# Reshaping a nanobody against an EthD domain protein

A phenylalanine projects from a helix of our target, an EthD domain-containing protein from Coleophoma, and three side chains of the starting nanobody gather around it.

Target sequence: MGVQMVVTIWRKDGMSREEFIDYWTKIHAPKLMNSVPALKKYVTKYTQHPLKSVETTSSEEPDGVAVFTADSKEDLDMVFQSKEFFEHVAPDNENYVKEMKTIILSDDEMVTVYERDPK

Starting nanobody: QVQLVESGGGSVQAGGSLRLSCAASGSTLSNYAMGWFRQAPGKEREGVAALFARLGNTYYADSVKGRFTVSLDNAKNTVYLQMNSLKPEDTALYYCAAGSSYIWNPFRPSQYDYWGQGTQVTVSA

Structure prediction before any mutation:
């Protein structure tokens, strides 16, 4: 039940991976949480996954993954198509992001291959 | 899957108006961000206007603010670009595009998944 929006993120040219992770986790994410009231209403879980263990000197490798969990795609739209997002948060992506690619995973399309029985 | 077909392009003198249409099929536009882009010969494709169908938010490039208006007709599943006070600099091939839920810069072509074939707008002095 629900959806996950999976956002793969590449850091801005000229920025180290460490600088990217610091900006993303310490500046961008708080800005998103504080500026978009719809987020806490419609998103049930938000996680950031810095890719620290994959060292690279090239910006071709991704640097992080964000995952937003919601009950529906419509709930995600209430957040990421909102006026507050575009006024306060979206422009901030220009400070640390080269590119993002997004996919949406739906529980309706999930095929469970294995699941351990509850203890 | 959505398919997009633009129409309404043509030739007009400076100061004139044109209305472009982008008819969609295969899916309703209510789940998409819609973008209008243009490309002049020798230049990169640039974003002109965008509309987020669910909430109705619209956004415009500075070069067209106050002259262009983007709108949506849900019953016809069609997005429009009304272009007023046209200038020779507006001469370009105009494209309609549709993208999924996470578009953080509506003027970046890479954020849109589906594209029309384009319609030519030519503005003479």

That ring is target F86, part of a site that also includes polar Q81 and acidic E74, D77 and E94. Numbering runs sequentially along each chain, not by an antibody scheme, and all mutations are in the binder. Every structure and outcome here comes from calculation rather than experiment.

1. Q: In CDR3, Y102 lies against target M5, F80, F85, M100 and T102, P106 meets target F86, and S101 and I103 make only glancing contact. What do S101H, Y102I, I103G and P106I do? A: Predicted binding is stronger, making this mutant the incumbent. H101 reaches target T102 and I104, perhaps offsetting the tyrosine's lost packing, since I102 only grazes target F80.

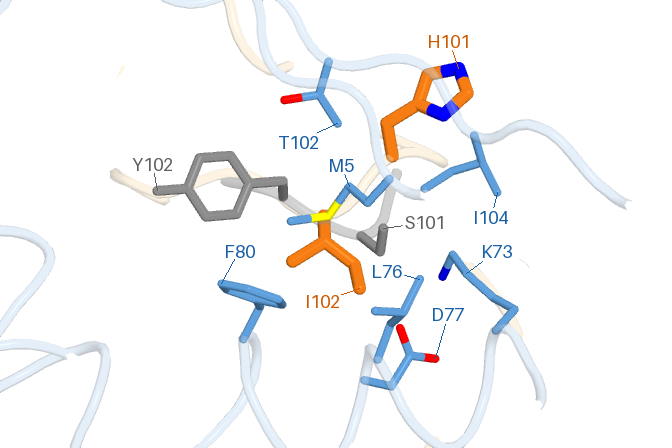
Y102I and S101H near target M5, F80 and T102, with old side chains gray, new ones orange and target residues blue. Here and below, any dashes link polar atoms that lie close in one sampled model; the text goes by what most predictions agree on, which may be fewer bonds.

2. Q: N31 and A33 in CDR1 lack steady partners, while F52 in CDR2 leans on target Q81. How do N31S, A33V and F52S fare? A: The mutant scores above the incumbent and replaces it. All three now engage Q81: the S31 backbone and S52 by hydrogen bonds, V33 by packing. Removing the ring may make room for partners that suit glutamine's polar amide.

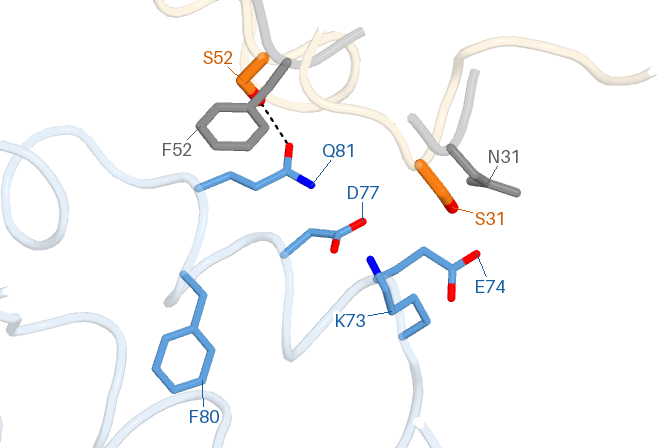
F52S and N31S beside target D77 and Q81.

3. Q: S52 bonds to target Q81, L55 contacts target M78, Q81 and S82, W104 spans target N93 and V97 through M100, and I106 meets target F86. What about S52N, L55T, W104L and I106L? A: Predicted binding is far weaker. No reliable pose emerges, so blaming the loss of tryptophan's broad surface is only a guess.

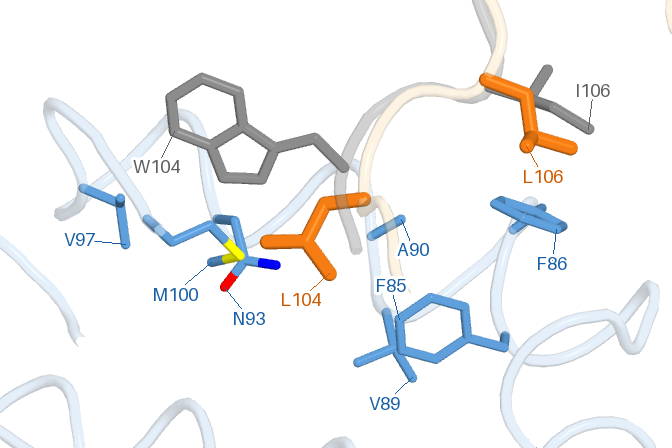
W104L and I106L laid onto the earlier pose, near target F86, N93 and M100.

4. Q: The S31 backbone bonds to target Q81, I106 touches target F86, and R108 forms a salt bridge with target E94. What follows from S31L, I106F and R108G? A: The mutant scores below the incumbent. In a shifted pose, F106 contacts Q81 and F86, but L31 and G108 have no steady partners. The lost polar links may outweigh the added packing.

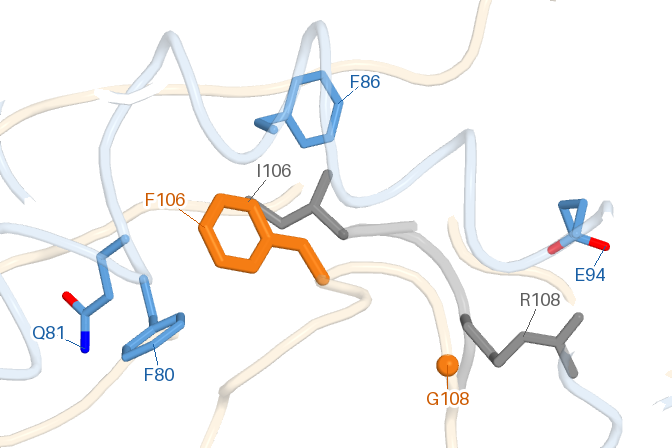
I106F and R108G with target Q81, F86 and E94.

5. Q: S52, Y59 and the S100 backbone engage target Q81, F86 and K73, respectively. What happens with S52R, Y59W and S100D? A: They are predicted to diminish binding sharply. The binder cannot be placed with confidence, though crowding by two enlarged CDR2 side chains is plausible.

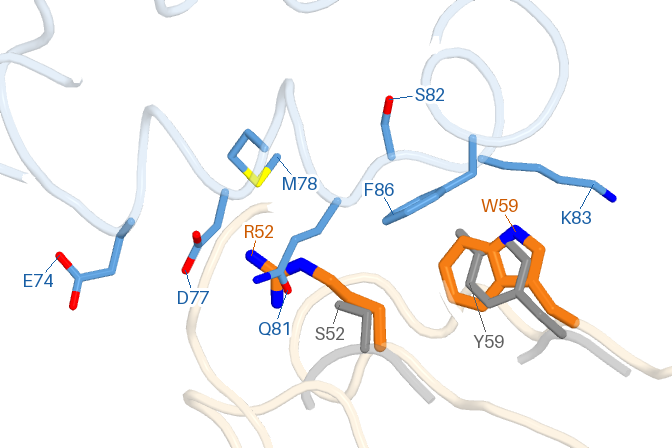
Y59W and S52R near target Q81 and F86.

6. Q: S31 bonds to target Q81, H101 and I102 touch target T102 and F86, and W104 covers the patch around target V97. How about S31N, H101R, I102L and W104Y? A: Predicted binding is reduced. Y104 bonds to the target's M100 backbone but gives up K98 and E99, and N31 loses the Q81 bond. Either loss could contribute.

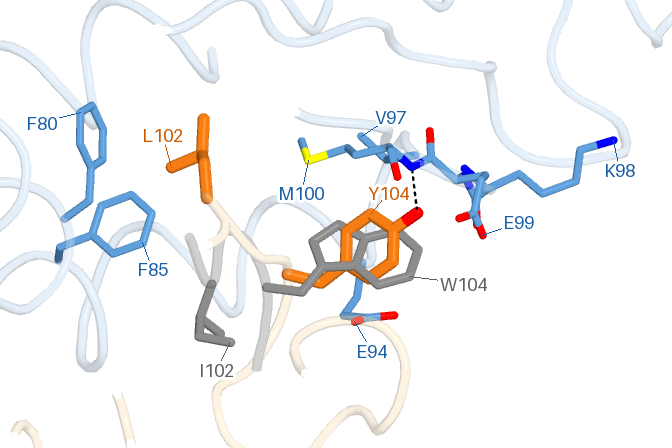
W104Y and I102L among target F80, V97 and M100.

7. Q: S31 and V33 meet target Q81, and Y59 rests on target F86. Where do S31W, V33T and Y59R land? A: The mutant scores far below the incumbent. With no dependable structure, contacts cannot tell us why.

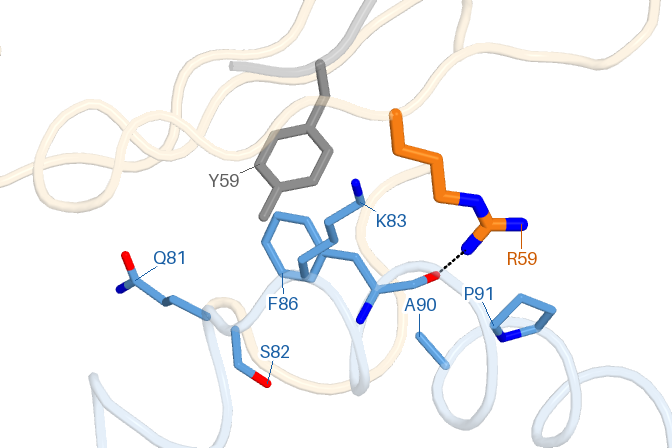
Y59R near target K83 and F86.

8. Q: V33 and I106 contact target Q81 and F86, while R54 pairs with target E74 and D77, and R108 with target E94. What do V33P, R54I, I106A and R108N bring? A: Predicted binding is much weaker, and the pose is uncertain. Removing two positive charges that faced acids is one likely cost.

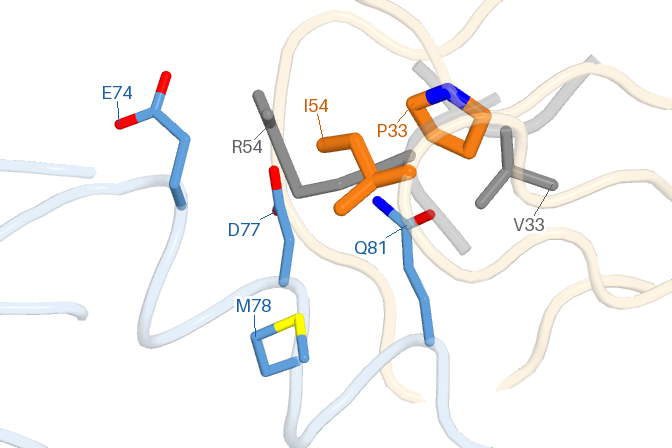
R54I and V33P with target E74, D77 and Q81.

9. Q: S31 bonds to target Q81, R54 bridges target E74 and D77, and I106 touches target F86. What comes of S31N, R54K and I106L? A: The set is predicted to diminish binding. K54 stays beside both acids without either salt bridge, and the Q81 bond from position 31 goes too. Arginine's forked tip may span two carboxylates better than lysine's single amine.

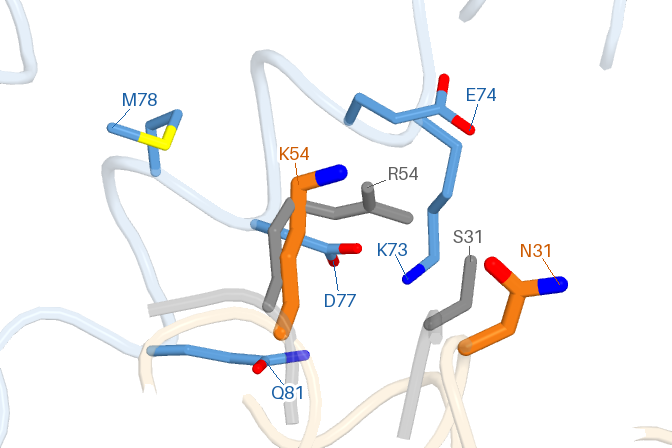
R54K and S31N near target E74, D77 and Q81.

10. Q: L55 sits against target M78, Q81 and S82, Y59 against target F86, and H101 against target T102. How do L55Y, Y59F and H101A compare? A: Predicted binding is weaker. Packing persists and new hydrogen bonds appear, while G103 loses one to target N93. The contacts offer no clear explanation.

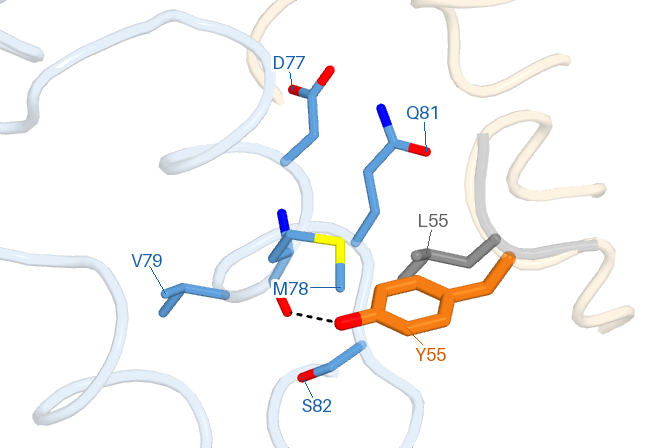
L55Y beside target M78, Q81 and S82.

11. Q: I106 rests on target F86. What does I106P, restoring the starting residue, do alone? A: It is predicted to boost binding greatly, and is carried forward. Proline keeps the F86 contact, the W104 backbone bonds to target N93, and N105 engages target A90 and E94. Proline's constrained backbone probably helps position these neighbours.

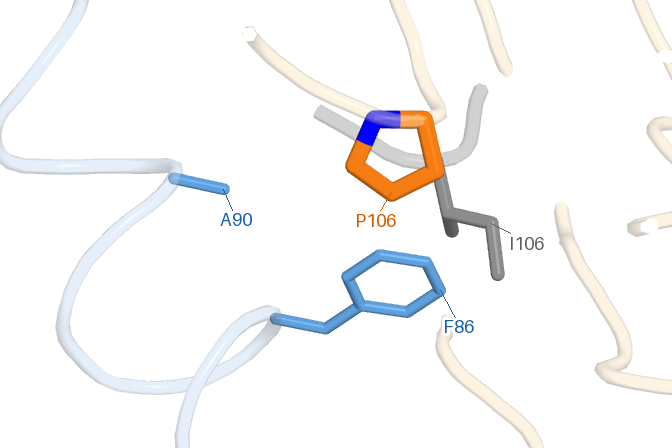
I106P with target F86 and A90.

12. Q: V33 now touches target Q81 and F86, while S100 and S110 bond to target K73 and E99. What about V33M, S100Y and S110F? A: Predicted binding is greatly reduced. Y100 adds packing against target K73 and I104, but the E99 bond disappears, as do the contacts W104 and N105 just gained. Extra bulk may displace CDR3.

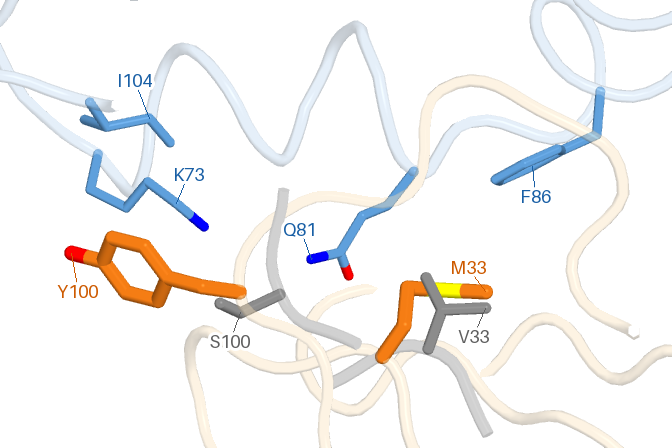
S100Y and V33M near target K73, Q81, F86 and I104.

13. Q: V33 meets target Q81 and F86, L55 meets target M78 and Q81, and S100 bonds to target K73. What happens with V33I, L55I and S100T? A: This mutant scores far below the incumbent. Each position keeps its partners, yet S31 and W104 lose backbone hydrogen bonds and N105 leaves target A90. Small changes of shape seem to spread through the loops.

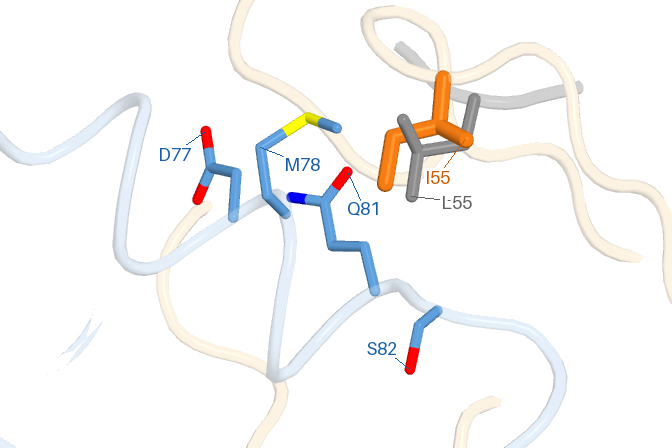
L55I beside target M78 and Q81.

14. Q: S31 and S100 bond to target Q81 and K73, I102 brushes target M5, F80 and F85, and P106 contacts target F86. How do S31T, S100R, I102Y and P106T fare? A: Predicted binding is far weaker. Y102 gains packing and a bond to target D77, but H101 loses target T102 and I104, and R100 puts positive charge beside K73. Repulsion and the missing proline may both contribute.

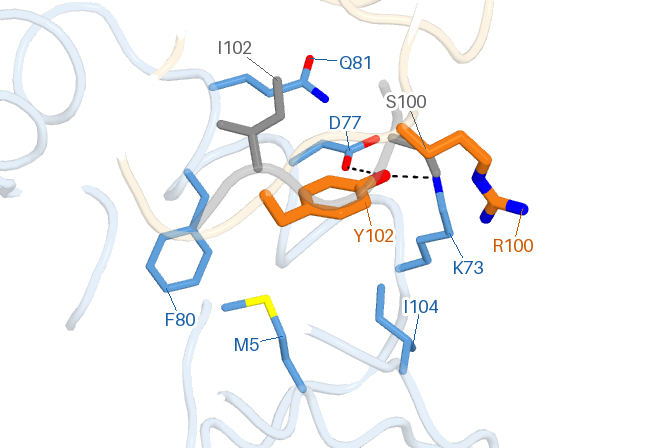
I102Y and S100R near target M5, K73, D77 and F80.

15. Q: Y32 skims target Q81, the G103 backbone bonds to target N93, and P106 contacts target F86. What follows from Y32R, G103A and P106F? A: Predicted binding is improved, giving a new incumbent. A103 keeps its bond and reaches target V7 and F80, F106 covers Q81 and F86, and R32 finds no steady partner. Added nonpolar packing probably helps, though no single mutation can be credited.

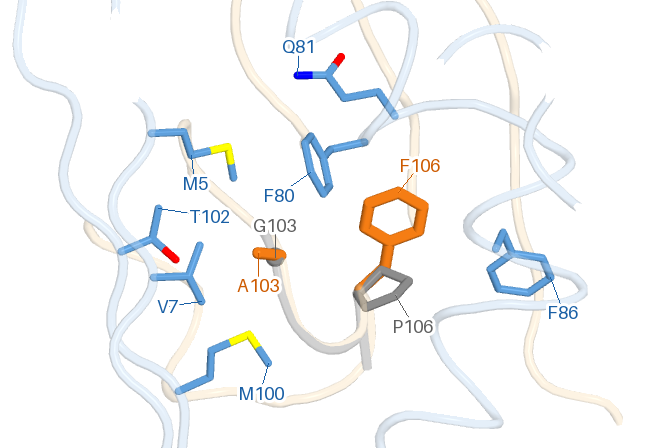
G103A and P106F among target V7, F80, Q81 and F86.

16. Q: S100 and H101 engage target K73, H101 also meets target T102 and I104, and W104 and N105 cover target residues between A90 and M100. What do S100Y, H101A, W104P and N105L do? A: They are predicted to diminish binding severely. The pose moves, P104 meets target F85, and L105 takes over part of tryptophan's patch. Neither side chain can hydrogen-bond to target E94 as its predecessor did, which may explain part of the drop.

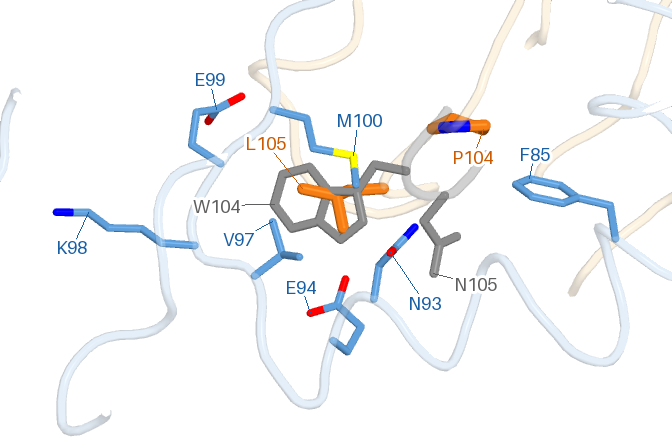
W104P and N105L near target F85, E94 and V97.

17. Q: S110 in CDR3 hydrogen-bonds to target E99. What is the effect of S110T? A: Predicted binding is essentially unchanged, and the incumbent stays. Threonine keeps the bond and adds packing against E99, so its extra methyl apparently matters little.

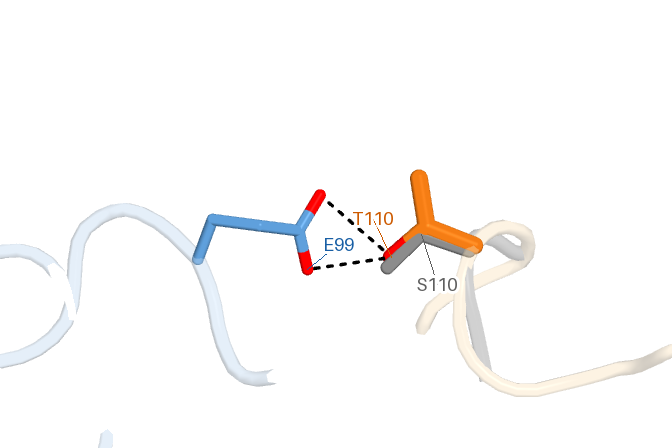
S110T beside target E99.

The best design is mutant 15, which scores far above the start and carries N31S, Y32R, A33V, F52S, S101H, Y102I, I103A and P106F.

Final nanobody: QVQLVESGGGSVQAGGSLRLSCAASGSTLSSRVMGWFRQAPGKEREGVAALSARLGNTYYADSVKGRFTVSLDNAKNTVYLQMNSLKPEDTALYYCAAGSHIAWNFFRPSQYDYWGQGTQVTVSA

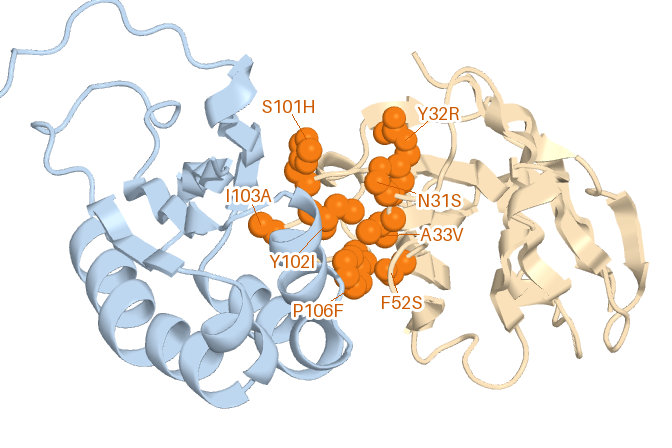
The final complex, with the target pale blue, the binder pale orange and side chains that differ from the start as orange spheres.

What, then, does this target want? Around target Q81, the predictions favor compact V33, small polar S52 and aliphatic L55. They favor arginines at binder positions 54 and 108 facing the target's acids, and rings against target F86: Y59, F107, and proline or phenylalanine at 106, depending on the accompanying residues. Elsewhere in CDR3, they favor small residues at 100 and 103, H101 against target T102 and I104, a broad W104 beside hydrogen-bonding N105, and a hydroxyl at 110 for target E99.

The predictions disfavor bulk at binder positions 52 and 100, positive charge at 100, shrinking W104 and giving up salt bridges. Most of these lessons come from mutations made together, so they are firmer for the combinations than for any one position.